The target is a pentapeptide repeat-containing protein.

Target sequence: MEIAAPQLPPEPVQPSDPALLFRSGEVDDAAFRAADFSGLCCEHLSIRSSRFSGCSLAGAQLSHVQCSDVLFRNCDLSNADFSGCSLHRVRFVDCRLSGANFAETTARHLTVERCKGEYLNLSFSRFRAARFAASRLNGASFSDCRFEQTEFTSCDLSQSEFFGTRLCGLSLADSEIHGLRVREIGSFELKGLKISALQVVELARLLGVEIEP

Starting minibinder sequence: MREIVEELFSLPERRVRRKLVDIAFELMNAIDEDLGPLVNEALVYLYVRGTEDAEGVFEKALKRYEKKTGKKVDAEEIKRVIEEVIREELER

All structures and binding outcomes here are computed predictions, not measurements.

The first mutant combines V16A and F25W, and the predicted direction of binding is downward. Both replacements lie in the binder's helix 2, where position 16 has no steady contact with the target before or after. The binder's Phe25 rests against target Thr106, Arg126, Phe127, Arg128 and Glu148, and tryptophan keeps all but Thr106. The larger ring may fit less well, although its effect cannot be separated from that of V16A.

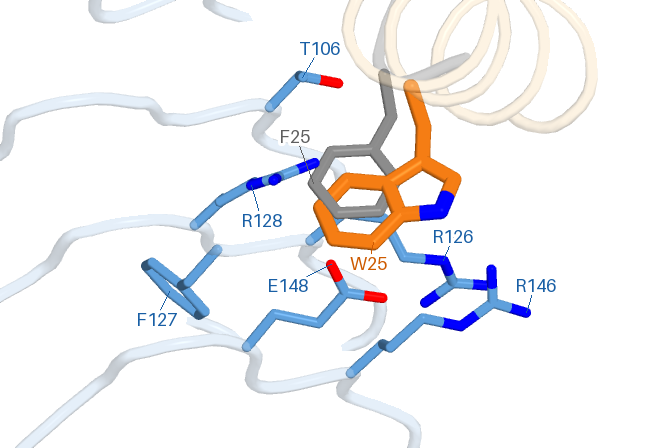
F25W near target Thr106, Arg126 and Arg128, with the old side chain gray, the new one orange and target residues blue. Dashes in these pictures mark polar contacts in a single prediction; some don't hold up in repeat predictions, and the text doesn't count them.

Given V21H and I31L, predicted binding rises. In helix 2, the binder's His21 keeps valine's contacts with target Glu104, Thr106 and Arg126, reaches Thr105, and adds hydrogen bonds to the backbone of Glu104 and Phe124, which a valine side chain cannot make. Binder position 31, in a loop, has no steady target contact with either side chain, but an indirect contribution remains possible. Both replacements are carried forward, and this mutant becomes the current lead.

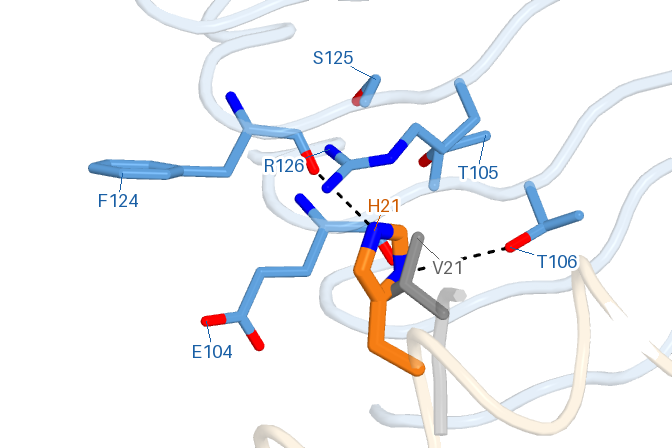
V21H among target Glu104, Thr106, Phe124 and Arg126.

Modelled binding strength for P37A is higher than for the current lead. The binder's Pro37, in helix 3, lies against target His88, whereas alanine only grazes His88 and Ser68. Since direct contact shrinks, the benefit may come from a more regular helix or from letting neighbors settle: binder Met28 now meets target His88, and binder Phe25 gains contact with target Arg108 and Arg128. Ala37 joins the current lead.

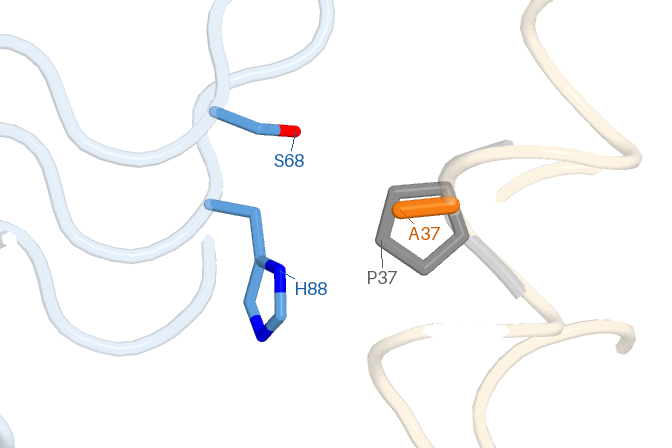
P37A beside target Ser68 and His88.

L38T can be called neutral for predicted binding. The binder's Leu38, in helix 3, only brushes target Arg48, and threonine has no lasting contact, so there is probably little to lose here. Salt bridges are both gained and lost elsewhere, and the current lead stays.

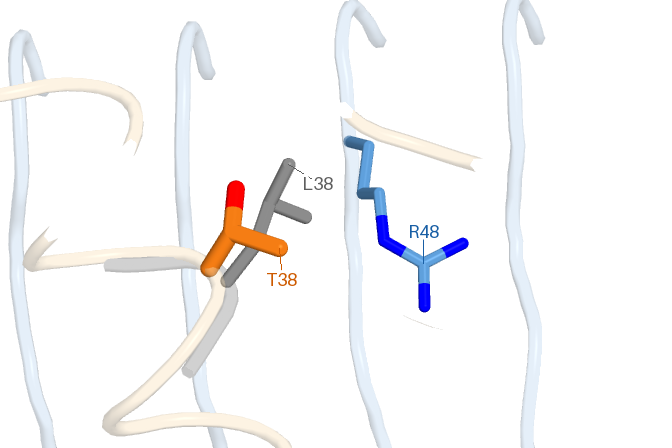
L38T near target Arg48.

For F25Y with R64E, the predicted direction is sharply downward. The binder's Tyr25 hydrogen-bonds to target Glu148 but gives up contact with Arg108 and Arg128. In helix 4, binder Arg64 forms salt bridges with target Glu26 and Asp28; glutamate removes them and sets a negative charge near Asp28. Repulsion is a plausible cause, though either replacement could contribute.

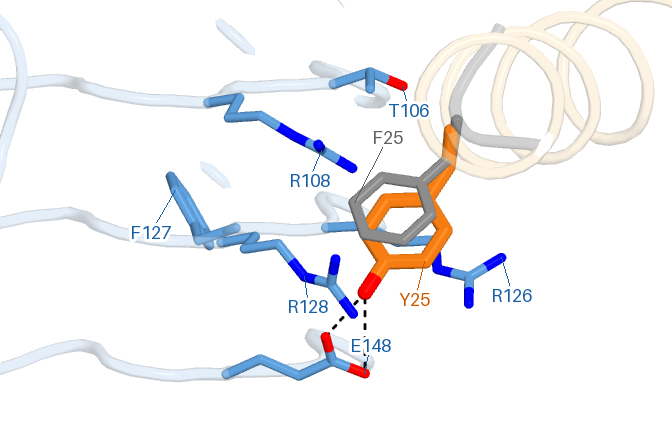
F25Y among target Arg108, Arg126, Arg128 and Glu148.

Given H21Q and N40G, computed binding stays level, and neither is kept. The binder's Gln21 leaves target Phe124 and Arg126 and hydrogen-bonds to the backbone of Gly84, Cys85 and Glu104. In helix 3, glycine removes the hydrogen bond from binder Asn40 to target Gln66. The new bonds may offset the losses, or neither change may matter much.

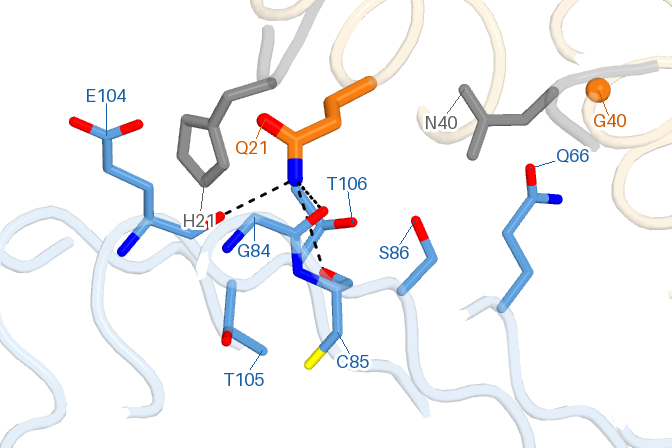
H21Q and N40G with target Gln66, Gly84, Cys85 and Glu104.

Predicted binding strength for N29F is far lower than for the current lead. The binder's Asn29, in helix 2, hydrogen-bonds to target Arg108 and Arg128, while phenylalanine merely leans on Arg128. As the only replacement, it suggests that these arginines favor a small polar partner over a bulky ring that cannot make the same bonds.

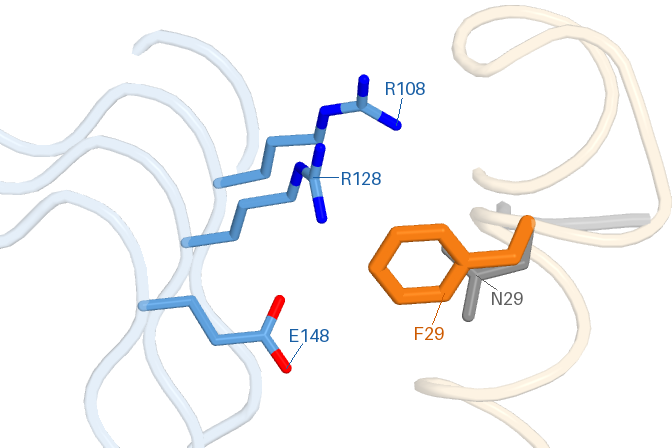
N29F beside target Arg108 and Arg128.

F25R is a heavy loser in predicted binding. The binder's Phe25 lies against target Thr106, Arg126 and Arg128, but the arginine mutant cannot be placed with confidence, so there are no new contacts to interpret. A reasonable inference is that another positive charge is unwelcome among the target's arginines.

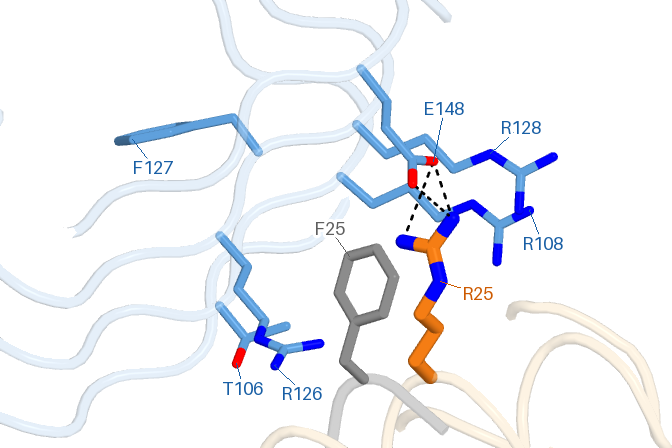
F25R with target Thr106, Arg108, Arg126 and Arg128.

For F25Y with M28Y, modelled binding moves downward. The binder's Tyr25 again bonds to target Glu148 and loses Arg108 and Arg128. One turn along helix 2, binder Tyr28 retains methionine's contacts with target His88 and Arg108 and adds Thr106. Both mutants containing Tyr25 fare poorly, which casts suspicion on the added hydroxyl without isolating it.

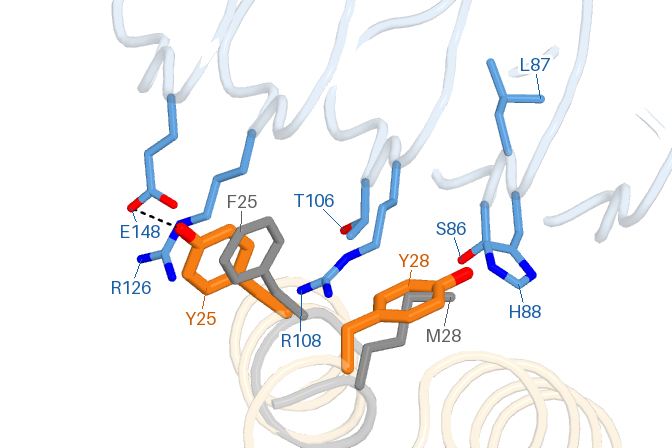
F25Y and M28Y near target His88, Thr106, Arg108 and Glu148.

Given F25N and E33D, predicted binding drops steeply. The binder's Asn25 hydrogen-bonds to target Arg108 and still touches Arg126, but lacks the ring's reach to Thr106 and Arg128. In helix 3, binder Asp33 keeps the salt bridge to target Arg108 but loses glutamate's hydrogen bonds to His88 and His109. Both side chains are smaller, and either loss of reach could be costly.

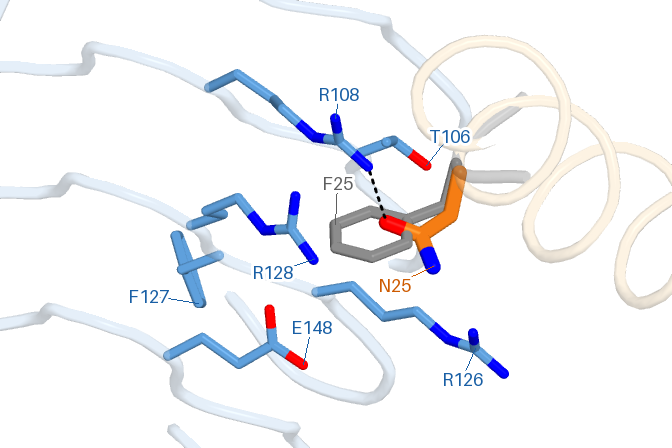
F25N among target Thr106, Arg108, Arg126 and Arg128.

Computed binding strength for Y47S with R64E falls far below that of the current lead. The binder's Tyr47, in helix 3, only skims target His64, and serine has no steady contact. Binder Glu64 again forfeits the salt bridges to target Glu26 and Asp28. Large losses with different partner replacements point toward the charge reversal, although Y47S could also disturb the binder's own fold.

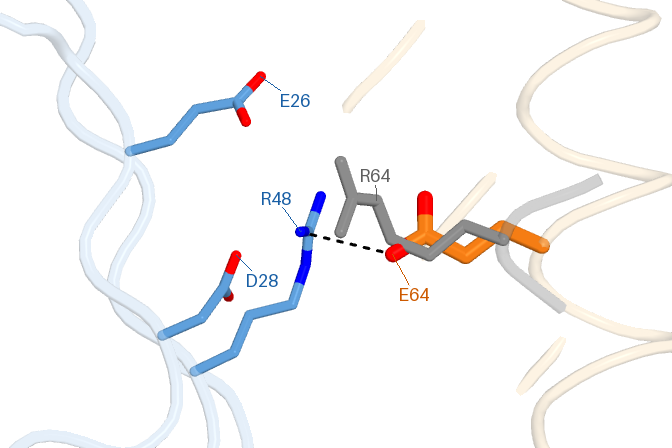
R64E near target Glu26, Asp28 and Arg48.

H21F with E33D is a predicted loser by a wide margin. The binder's Phe21 spreads over target Glu104, Thr105 and Phe124 through Arg126, but lacks histidine's hydrogen bonds to Thr106 and Phe124. Binder Asp33 this time keeps the hydrogen bond to target His109 while losing that to His88. The ring's bulk, the shorter acid or both may be responsible.

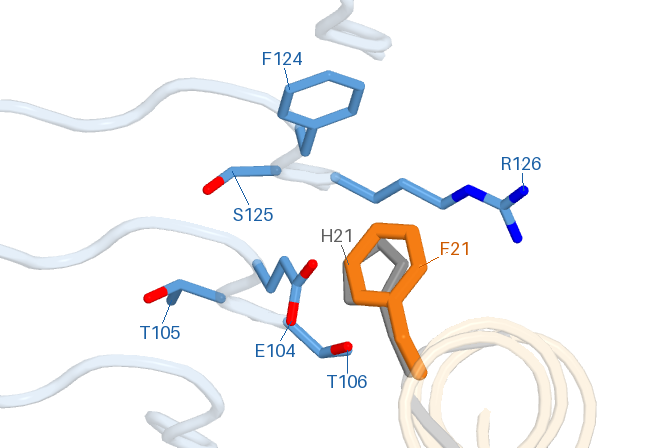
H21F among target Glu104, Thr106, Phe124 and Arg126.

For H21V with E41D, the predicted direction is upward. Binder position 21 returns to valine, touching target Glu104 and Arg126 and keeping its backbone hydrogen bond to Thr106. In helix 3, binder Asp41 preserves glutamate's interactions with target Ser46, Arg48 and Gln66 and adds a hydrogen bond to His44. Elsewhere, binder Arg18 gains a salt bridge to target Glu104. The shorter acid may suit its polar site better, but neither replacement is tested alone; histidine, at least, appears dispensable. This mutant becomes the current lead.

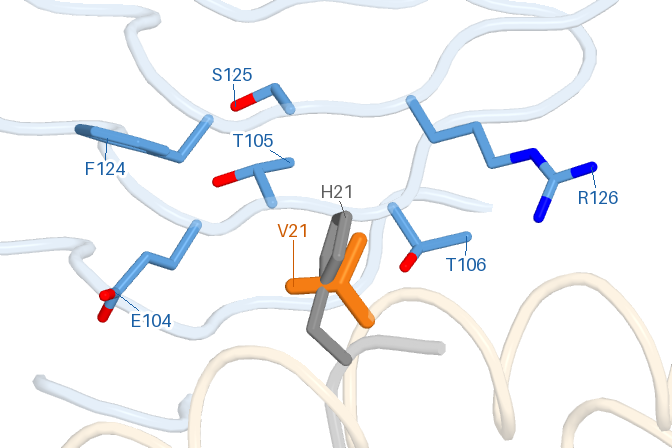
H21V beside target Glu104, Thr106 and Arg126.

Given R18L and Y45A, modelled binding holds steady, and the current lead stands. In helix 2, the binder's Leu18 still touches target Glu104 and Phe124 but cannot form arginine's salt bridge. In helix 3, binder Ala45 remains against target His44, which binder Val48 now also reaches. This packing may make up for the lost charge and ring.

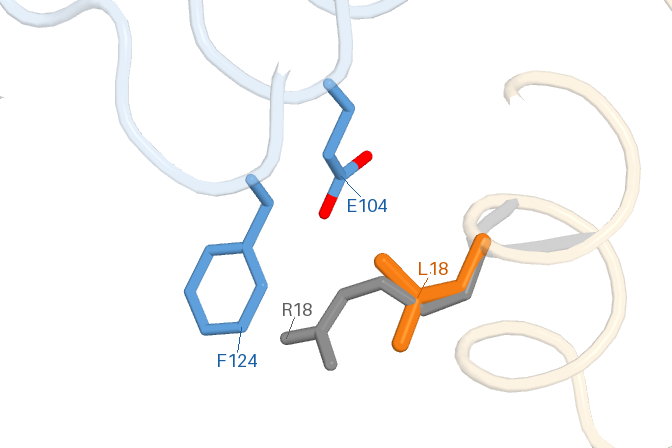
R18L beside target Glu104 and Phe124.

Predicted binding strength for D22H with R49I seems level with the current lead, so neither is adopted. In helix 2, the binder's His22 loses aspartate's salt bridges to target Arg126 and Arg146. In helix 3, binder Ile49 trades a salt bridge to target Glu43 for packing against Glu43 and His44. These charge pairs may be worth little, as is common where water competes for them, or the new packing may compensate.

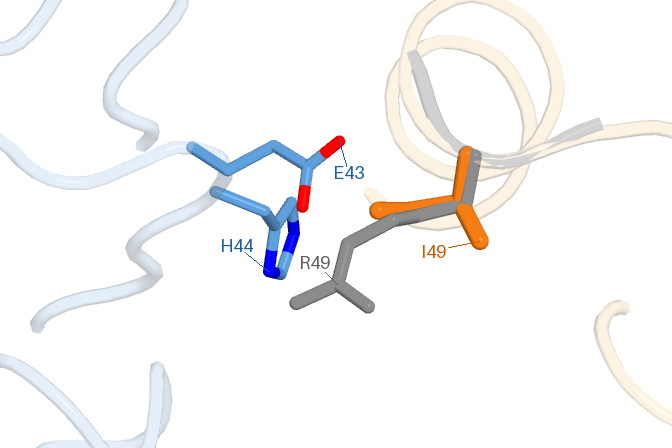
R49I near target Glu43 and His44.

M28S counts as neutral for computed binding and is not kept. The binder's Ser28 still touches target Arg108, but loses the backbone hydrogen bond to it and the contact with His88. Meanwhile binder Phe25 settles against target Arg108, and binder Asn40 bonds to target Ser86. Methionine's long side chain thus appears unnecessary.

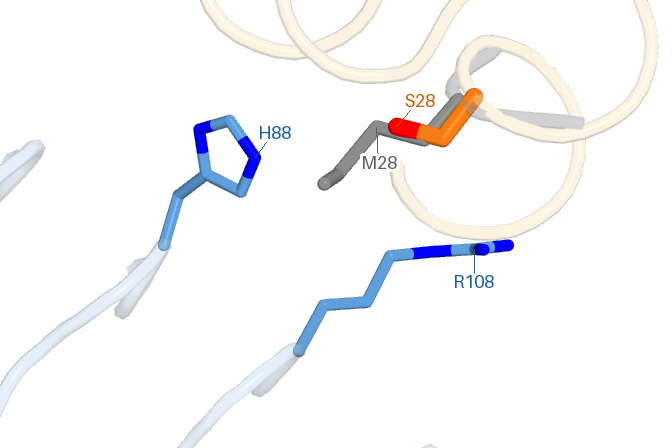
M28S beside target His88 and Arg108.

For R17I with N40Q, predicted binding heads downward. In helix 2, the binder's Ile17 touches target His64 and Glu104 but gives up the salt bridge to Glu104. The longer binder Gln40 leaves target Gln66 to bond with Ser86 and Thr106, and binder Val21 loses its backbone bond to that threonine. The Glu104 bridge and Gln66 bond also vanish in the neutral mutant carrying H21Q and N40G, so the rearrangement around Thr106 may matter more, though neither replacement is isolated.

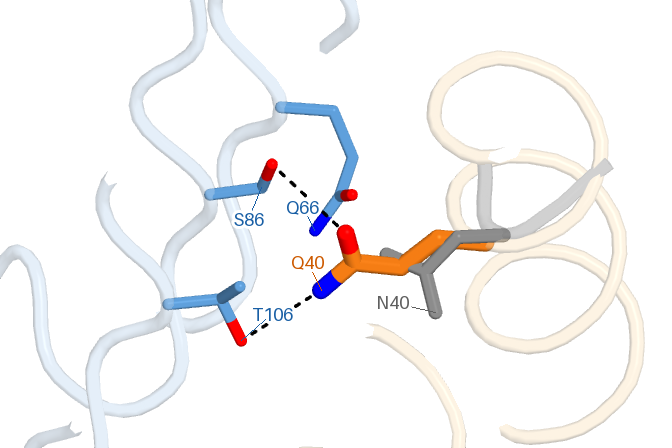
N40Q with target Gln66, Ser86 and Thr106.

The best design overall is the lead reached through H21V and E41D. It differs from the start by I31L, P37A and E41D, and is predicted to bind far better, with a confidently modelled interface.

Final sequence: MREIVEELFSLPERRVRRKLVDIAFELMNALDEDLGALVNDALVYLYVRGTEDAEGVFEKALKRYEKKTGKKVDAEEIKRVIEEVIREELER

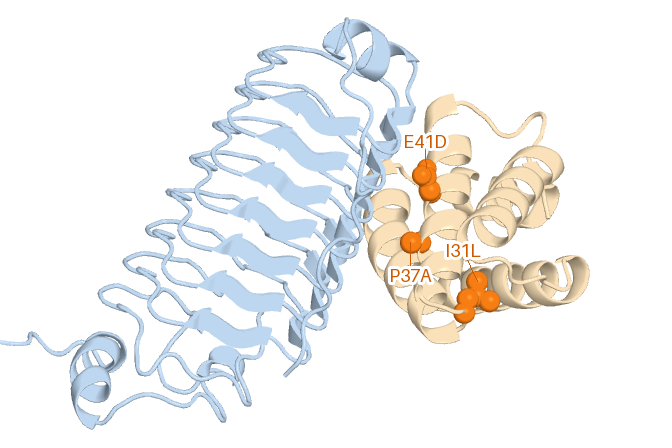
The final complex, with the target pale blue, the binder pale orange and the side chains that differ from the start as orange spheres.

The predictions favor a binder that lays helices 2 and 3 across the target's strands. On helix 2, they favor phenylalanine at position 25 against target Thr106, Arg126 and Arg128, and a small hydrogen-bonding asparagine at 29 for target Arg108 and Arg128. Valine suffices at binder position 21. On helix 3, they prefer alanine to proline at 37 and, on the weaker evidence of paired replacements, glutamate at 33 for target His88, Arg108 and His109, and aspartate at 41 for target His44, Ser46 and Arg48. On helix 4, they appear to favor arginine at 64, facing target Glu26 and Asp28.

Binder positions 18, 22, 28, 38, 45 and 49 tolerate the replacements tried. The predictions argue most clearly against arginine at 25 and phenylalanine at 29. From paired replacements, they also caution against tryptophan, tyrosine or asparagine at 25, a negative charge at 64, aspartate at 33, phenylalanine at 21, and isoleucine at 17 combined with glutamine at 40.